The target is a DUF1488 domain-containing protein from Ancylobacter, possibly a single domain of it: MVLHHSAMPADDLPDSREIRFRLRGDKDLITCLVGWDVLDRLGDSEAASRADRLARFEEHRTGIEAAAMRKIDTSGAPDGVLRLKAADILQQ

The starting antibody Fv, numbered sequentially along each chain, is: VH: EVQLQESGAELVRPGTSVKMSCKAAGYTFTAYGIGWVKQRPGHGLEWIGDILPSQGVTNYNEKFKGKATLTADTSSSTAYMQLSSLTSEDSALYYCARIDPELGYSFGYWGQGTLVTVSA VL: DIVMTQSPASLSASVGETVTITCRASENIVNKLTWYQQKQGKSPQLLVYNAKNLAEGVPSRFSGSGSGTQFSLKINSLQPEDFGSYYCQHYLLYPFTFGTGTKLEIK

Modelled complex:
Amino acid sequence: MVLHHSAMPADDLPDSREIRFRLRGDKDLITCLVGWDVLDRLGDSEAASRADRLARFEEHRTGIEAAAMRKIDTSGAPDGVLRLKAADILQQ
Amino acid sequence: EVQLQESGAELVRPGTSVKMSCKAAGYTFTAYGIGWVKQRPGHGLEWIGDILPSQGVTNYNEKFKGKATLTADTSSSTAYMQLSSLTSEDSALYYCARIDPELGYSFGYWGQGTLVTVSA
Amino acid sequence: DIVMTQSPASLSASVGETVTITCRASENIVNKLTWYQQKQGKSPQLLVYNAKNLAEGVPSRFSGSGSGTQFSLKINSLQPEDFGSYYCQHYLLYPFTFGTGTKLEIK
Repeated sequence: MVLHHSAMPADDLPDSREIRFRLRGDKDLITCLVGWDVLDRLGDSEAASRADRLARFEEHRTGIEAAAMRKIDTSGAPDGVLRLKAADILQQ
Repeated sequence: EVQLQESGAELVRPGTSVKMSCKAAGYTFTAYGIGWVKQRPGHGLEWIGDILPSQGVTNYNEKFKGKATLTADTSSSTAYMQLSSLTSEDSALYYCARIDPELGYSFGYWGQGTLVTVSA
Repeated sequence: DIVMTQSPASLSASVGETVTITCRASENIVNKLTWYQQKQGKSPQLLVYNAKNLAEGVPSRFSGSGSGTQFSLKINSLQPEDFGSYYCQHYLLYPFTFGTGTKLEIK
């Protein structure tokens, strides 16, 4: 499956403490979720604001999207949703 | 060619509602989001909100929550905006625009605008 | 909300001059900044996205620069068709607010 950048910008979800972004396929969208804890580890500190957290996501976006695509390739995305854990992103 | 055709001008009374349309052509409607922008003379451009038609997901500027309602009909490739409880502050030109991820989520293509005039 | 402030609010310049318009974000928006041009009586048109990338068909006399909180749009060798209004917009965190606008008038 060839995946593209999401149709919509990423968004910070305070209620679940996640950032949501989407990957666009030929016919459908896959919703990807990455926890605030993962972004805090990527930056070695808690983000100071929602804007700082999204800025950190954007600075790491290429790596995060690559990890999402690999996980979709190996495990699929049941119900069109993929949850990323630290292990999916924080490897060399 | 990507085209967004907006509905015609509206002359309406205060306290009523208006629903305008944005018909898309030349691309896969469900693959892109649609944003809405208000323009009043002297006030520049204001972001109202957006919708992802494939999932019906909406995002609103808090300033327009309760004022604007965004919907879409994928079978007709048309996005809609309804404005409720109209006042003179709602007299404006309203644009729809396509959100282009490959252009940094900028509005790559714009409709021609729908002029709404609220007059007693 | 992230507030976008443009400077100057209005500007008069002659054909052939070089002008610079600035946009300041109240928070770090990385490079998530877009410039639009709006000619009188027309819809806005995309000029620059991601702070520095010219949209298709935009003349090379336009250039965008900046990152973080300070951004500029430069127009070299101003042409008569360049007059109108210019707006920046960010798209880092909802709501995606526009700048206050700059009206460019030809002397």

All structures and effects described here come from computational prediction and may not reflect real binding.

## Variant 1

The predicted outcome of heavy-chain A to Y at position 31, heavy-chain F to R at 107 and light-chain F to W at 96 is a loss of target engagement. Beforehand, the backbone of heavy-chain A31 hydrogen-bonds to target R24, light-chain F96 rests on target P9, and heavy-chain F107 has no stable contact. The variant cannot be placed reliably on the target, so the cause is unclear. The starting design remains the running best.

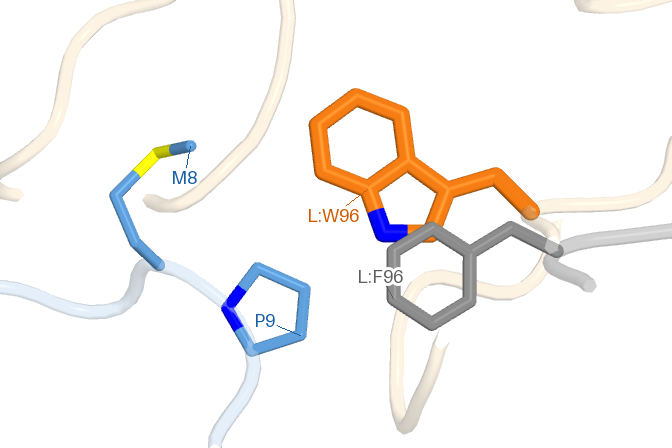
Light-chain F to W at position 96 beside target M8 and P9, with the old side chain gray, the new one orange and the target's residues blue. In every panel, a dashed line is a polar contact in that particular model; the text follows the consensus of the predictions, so the two can differ.

## Variant 2

Incorporating heavy-chain S to A at position 54, heavy-chain I to M at 99 and light-chain N to Y at 28 is expected to boost affinity. Light-chain N28 only grazes target A55, whereas Y28 packs against it and hydrogen-bonds to target E59. Heavy-chain position 99 shifts from target M8 to P9, and position 54 gives up a faint contact with target L29. The tyrosine's longer reach may explain the gain, though it is not tested alone. This variant becomes the running best.

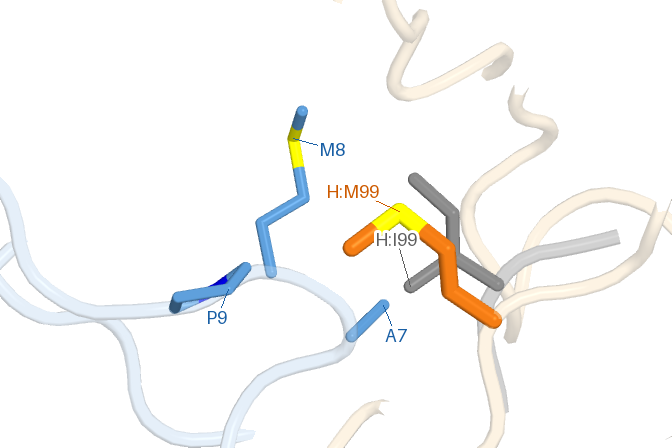
Heavy-chain I to M at position 99, with target A7, M8 and P9.

## Variant 3

With heavy-chain T to R at position 30, heavy-chain M to A at 99 and light-chain L to Y at 92 in place, predicted binding falls sharply. In the running best, light-chain L92 lies against A51, L54 and A55 of a target helix, heavy-chain M99 covers target P9, and heavy-chain T30 brushes target R24. No dependable complex emerges for the variant. Tyrosine may crowd the helix, or alanine may leave a gap at P9.

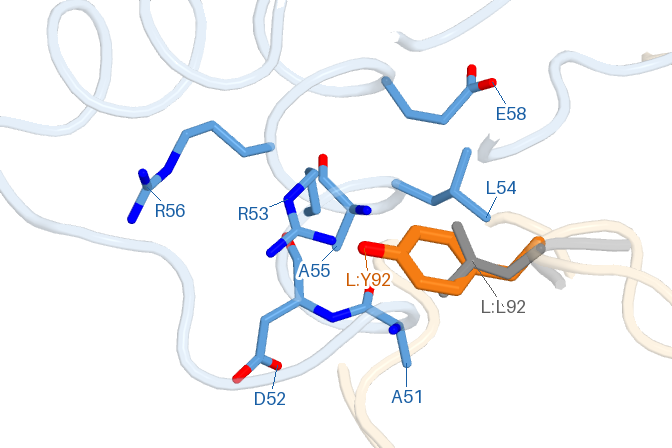
Light-chain L to Y at position 92 near target A51, L54 and A55, with the variant laid onto the earlier design's pose.

## Variant 4

For light-chain K to S at position 32, L to F at 92 and L to Y at 93, the computed outcome is a large loss. Light-chain K32 forms a salt bridge with target E58, which serine cannot make. Light-chain L93 sits on target R50, A51 and L54, next to L92. The variant's placement is uncertain, but the missing charge and the added aromatic bulk are both plausible causes.

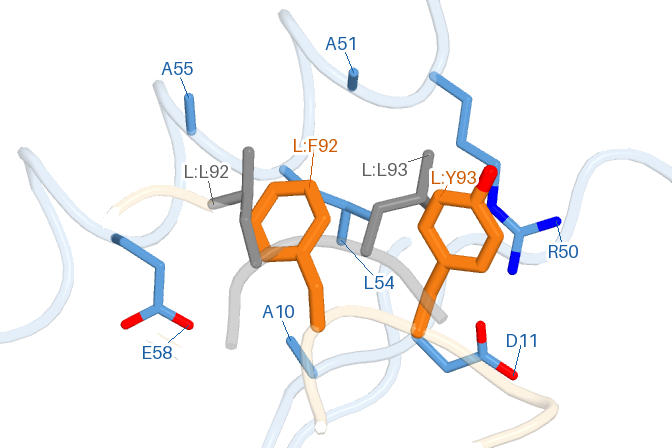
Light-chain L to F at position 92 and L to Y at 93, near target R50, A51, L54 and A55.

## Variant 5

Incorporating heavy-chain L to N at position 52, heavy-chain V to I at 57 and light-chain E to S at 27 is predicted to reduce affinity. Heavy-chain L52 spans target M8 and L29, but the polar asparagine keeps only M8. Light-chain S27 hardly reaches target A51, where glutamate packed. Heavy-chain position 57 just skims target R22 either way. Thinner packing probably accounts for the decline.

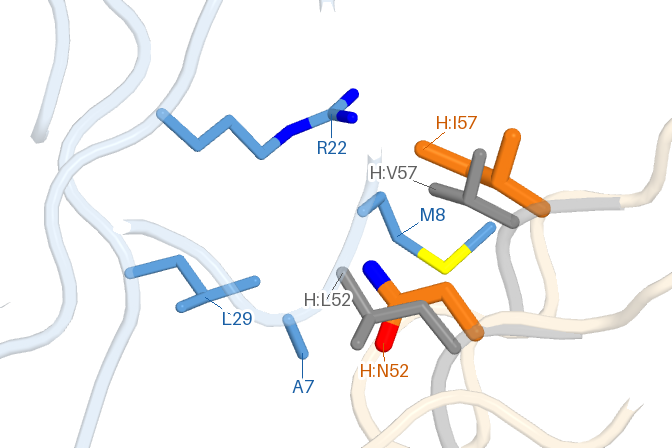
Heavy-chain L to N at position 52 and V to I at 57, with target M8, R22 and L29.

## Variant 6

With heavy-chain Y to A at position 105 and light-chain E to Q at 27 in place, modelled binding falls. Heavy-chain Y105 covers A7, M8 and P9 of a target loop and hydrogen-bonds to target R61, while alanine merely brushes A7 and P9. Light-chain Q27, L92 and L93 also ease away from target A51. A new salt bridge from heavy-chain E102 to target R24 apparently cannot make up for the lost surface.

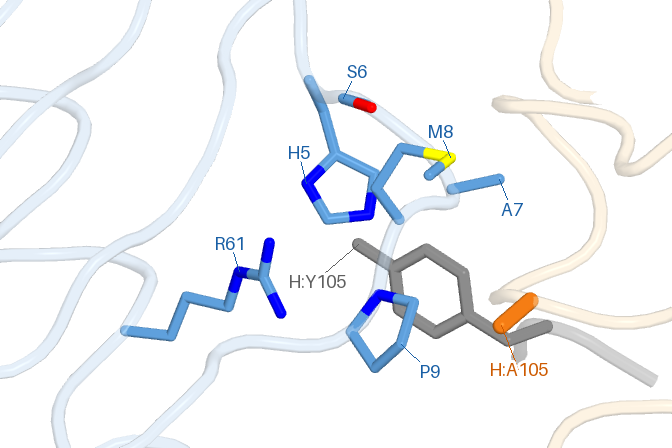
Heavy-chain Y to A at position 105, with target A7, M8, P9 and R61.

## Variant 7

The expected outcome of light-chain E to D at position 27 and Y to S at 94 is weaker engagement. Light-chain D27 still packs on target A51 but brings its negative charge close to target D52, which is likely to repel it. Light-chain S94 loses the contact that the tyrosine made with target D11. Either change could be responsible.

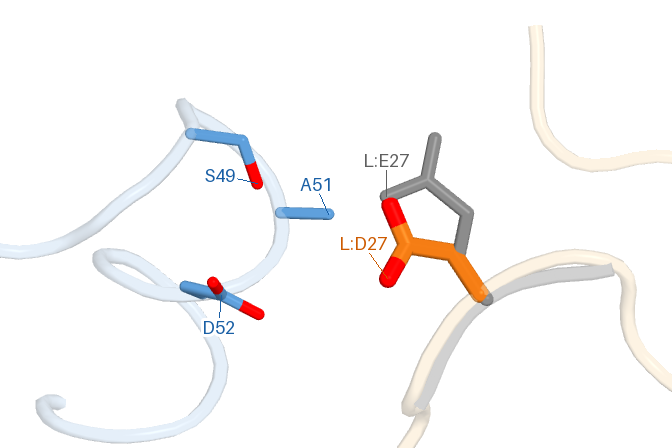
Light-chain E to D at position 27, with target S49, A51 and D52.

## Variant 8

Incorporating heavy-chain D to V at position 50 and L to V at 52 is predicted to leave affinity about the same. Heavy-chain V50 lacks the aspartate's contact with target M8, and V52 keeps M8 while trading target L29 for A7. Heavy-chain V57 now meets M8 too, so the neighbours seem to compensate for one another. The running best is still variant 2.

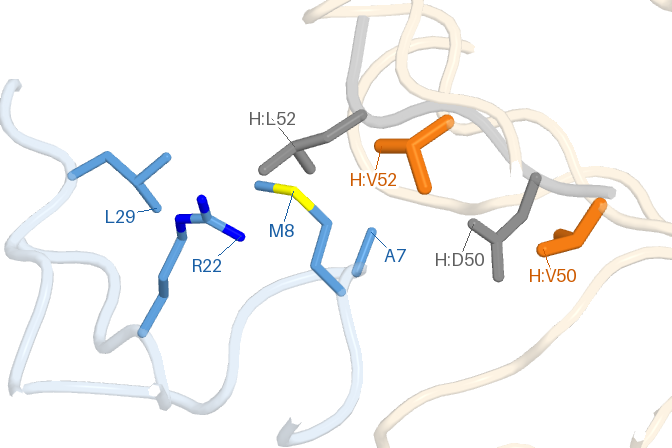
Heavy-chain L to V at position 52 and D to V at 50, near target A7, M8 and L29.

## Variant 9

With heavy-chain A to Y at position 31, M to I at 99 and Y to F at 105 in place, predicted binding rises. Heavy-chain Y31 replaces a backbone hydrogen bond to target R24 with packing, and hydrogen-bonds to the backbone of target D26. The restored heavy-chain I99 returns to target M8. Heavy-chain F105 cannot hydrogen-bond to target R61 but packs against it and along target S6 to P9, suggesting that the hydroxyl is dispensable.

Heavy-chain Q55 also gains a hydrogen bond to target R22. Y31 appeared in variant 1 as well, a reminder that a grouped result is no verdict on each member. All three substitutions enter the running best.

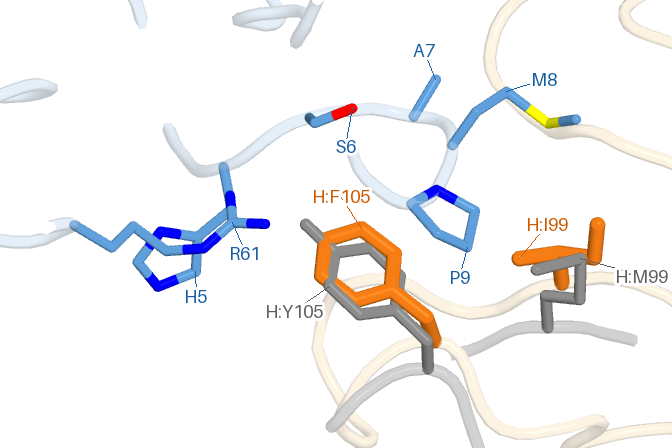
Heavy-chain Y to F at position 105 and M to I at 99, with target S6 to P9 and R61.

## Variant 10

The modelled outcome of heavy-chain T to V at position 30, light-chain L to N at 93 and light-chain Y to F at 94 is a steep loss of engagement. No trustworthy pose is found. Heavy-chain T30 had only a glancing contact with target L29, and light-chain F94 retains the kind of ring that lay on target D11. Suspicion therefore falls mostly on light-chain N93, a polar group where leucine met the target helix.

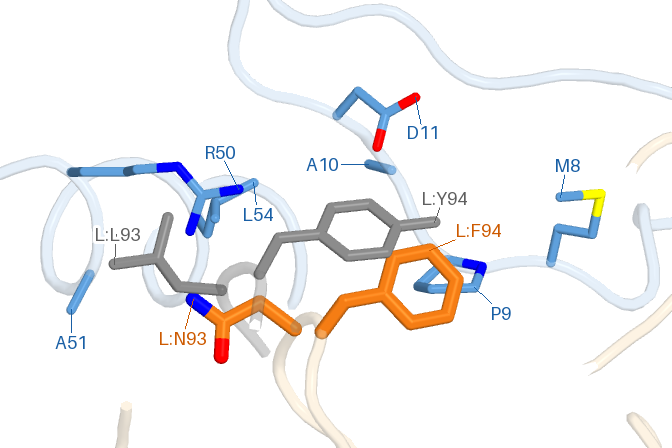
Light-chain Y to F at position 94 and L to N at 93, near target D11, R50, A51 and L54.

## Variant 11

Incorporating heavy-chain L to V at position 52, light-chain V to E at 30 and light-chain L to A at 93 is expected to reduce affinity greatly. Again the complex is too uncertain to read. Heavy-chain V52 was tolerated in variant 8, which points toward the light chain. There, V30 packs on target A55 and E59, so glutamate could face a like charge, while A93 removes most of a side chain that covered the helix.

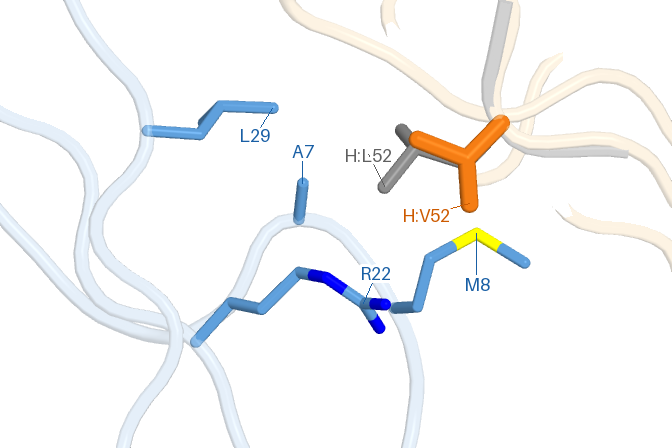
Heavy-chain L to V at position 52 near target M8, R22 and L29, with the variant laid onto the earlier design's pose.

## Variant 12

With heavy-chain Y to F at position 31 and Q to D at 55 in place, computed binding rises. Heavy-chain F31 stays on target R24 but gives up the hydrogen bond to target D26. Heavy-chain D55 exchanges the glutamine's hydrogen bonds to target R22 and T31 for a salt bridge with R22 and packing on target L29. The charge pairing is the likelier source of the gain, although the substitutions are not separated. Both are carried into the running best.

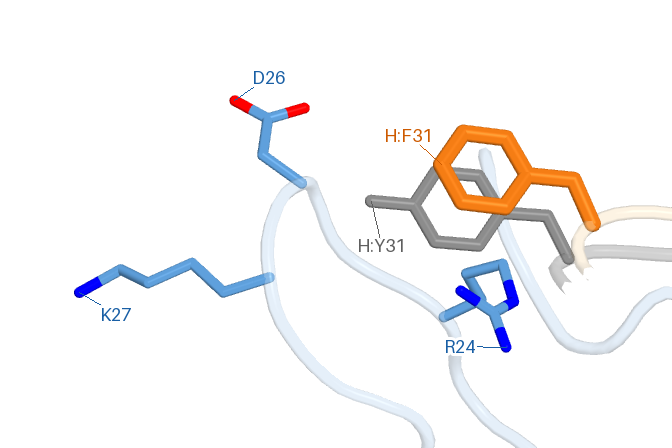
Heavy-chain Y to F at position 31, with target R24, D26 and K27.

## Variant 13

For heavy-chain F to Q at position 105 and light-chain Y to M at 94, the predicted outcome is a loss. Heavy-chain Q105 keeps target M8 and P9 and hydrogen-bonds to the backbone of target S6, but lets go of target H5, A7 and R61. Light-chain M94 scarcely meets target D11. Flexible side chains appear to be poor replacements for these flat rings.

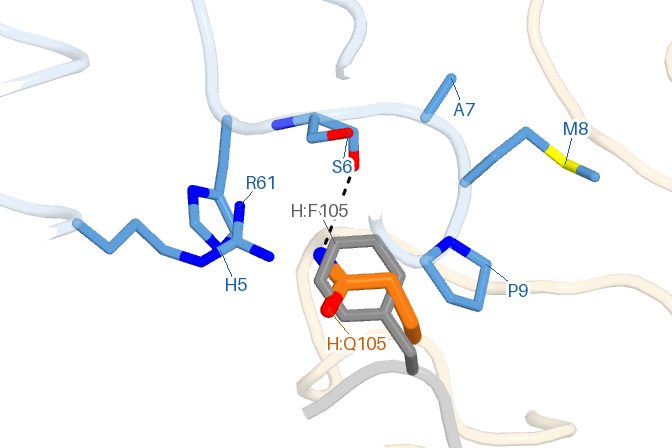
Heavy-chain F to Q at position 105, with target H5 to P9 and R61.

## Variant 14

Incorporating heavy-chain E to Q at position 102, heavy-chain F to V at 105 and light-chain Y to R at 28 is predicted to lower affinity. Heavy-chain V105 reaches only target P9, so being hydrophobic seems insufficient here. Light-chain R28 forms salt bridges with target D52 and E59 but leaves target A55. Heavy-chain position 102 has no lasting contact in either form. The lost packing probably outweighs the new charge pairs.

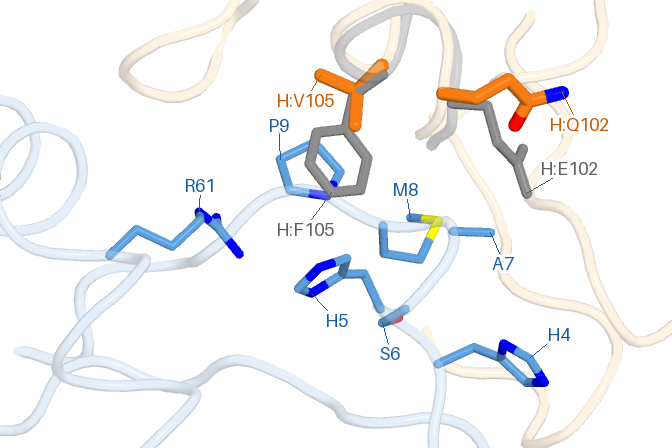
Heavy-chain F to V at position 105 and E to Q at 102, near target H5 to P9 and R61.

## Variant 15

With heavy-chain D to E at position 50, D to T at 55 and E to K at 102 in place, expected binding falls. Heavy-chain E50 packs on target M8 as aspartate did, and position 102 still makes no steady contact. The clear difference is heavy-chain T55, which loses the salt bridge to target R22 and most of the contact with L29. This supports the reading that a negative charge helps at position 55.

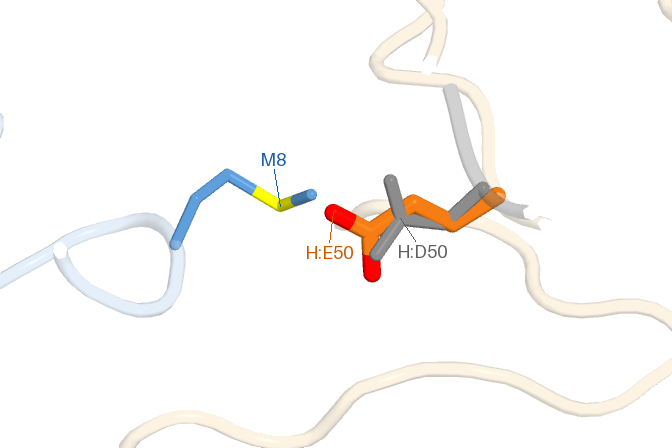
Heavy-chain D to E at position 50, beside target M8.

## Variant 16

The computed outcome of heavy-chain F to Y at position 31, heavy-chain F to H at 107 and light-chain L to F at 92 is a large loss. Heavy-chain Y31 adds a hydrogen bond to target R24 and packing on K27 and D28, and light-chain F92 keeps the leucine's helix contacts. However, the pose shifts, and heavy-chain D50 and L52 come off target M8.

Heavy-chain position 107 has no stable target contact, but histidine there might disturb the antibody's own packing. Since Y31 served in variant 9, the other substitutions are likelier causes, though the contacts do not settle it.

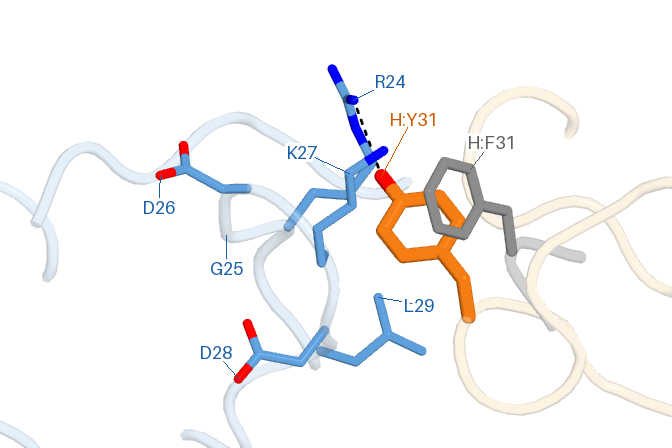
Heavy-chain F to Y at position 31, with target R24, D26, K27 and D28.

## Variant 17

Incorporating heavy-chain F to E at position 31, G to M at 33 and V to K at 57 is predicted to reduce affinity sharply. Heavy-chain E31 only grazes target R24, despite their opposite charges. Heavy-chain M33 packs on target M8, which glycine just brushed, but heavy-chain D50 and I99 lose that residue, suggesting crowding. Heavy-chain K57 remains at the fringe, where its charge may sit poorly beside target R22.

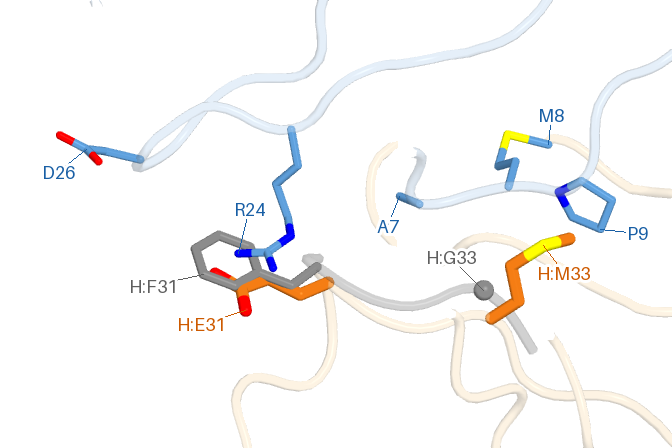
Heavy-chain F to E at position 31 and G to M at 33, near target M8 and R24.

## The resulting design

Variant 12 is the best overall, with a confidently modelled interface and far better predicted binding than the start. It differs from the start by heavy-chain F31, A54, D55 and F105 and light-chain Y28.

Its sequence is: VH: EVQLQESGAELVRPGTSVKMSCKAAGYTFTFYGIGWVKQRPGHGLEWIGDILPADGVTNYNEKFKGKATLTADTSSSTAYMQLSSLTSEDSALYYCARIDPELGFSFGYWGQGTLVTVSA VL: DIVMTQSPASLSASVGETVTITCRASEYIVNKLTWYQQKQGKSPQLLVYNAKNLAEGVPSRFSGSGSGTQFSLKINSLQPEDFGSYYCQHYLLYPFTFGTGTKLEIK

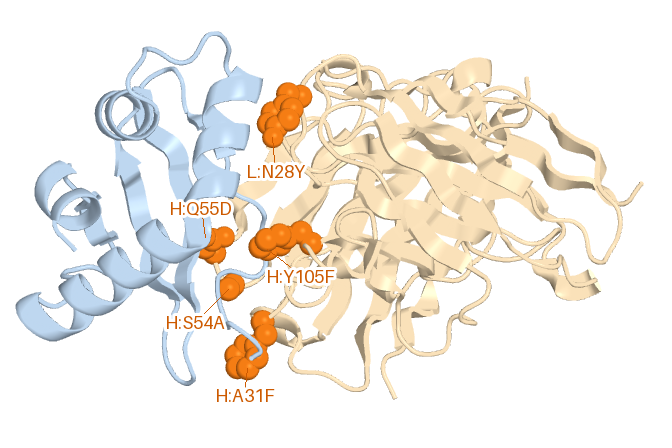
The whole final complex, with the target pale blue, the binder pale orange and side chains that differ from the start as orange spheres.

## What this target wants

Because substitutions come in groups, these preferences are inferences. Along the target loop from H5 to P9, the predictions favor an aromatic ring at heavy-chain 105, with A, Q and V all appearing in poorer variants. They favor compact packing around target M8 from heavy-chain D50, L52 and I99, with glycine leaving room at 33, although valines at 50 and 52 together are tolerated. Light-chain F96 and Y94 cover target P9 and D11. On the target's strands, the favored partners are a ring at heavy-chain 31 against R24 and aspartate at heavy-chain 55 opposite R22.

On the target helix, the predictions favor leucines at light-chain 92 and 93, since every variant altering either fares far worse. Around them, light-chain E27 meets target A51, Y28 and V30 meet A55 and E59, and K32 pairs with E58.

The predictions argue against aromatic bulk at light-chain 92 or 93, small or polar residues at 93, and new negative charge near target D52 or E59. They also give no support to replacing heavy-chain F107 or to trading broad packing for an isolated hydrogen bond or salt bridge.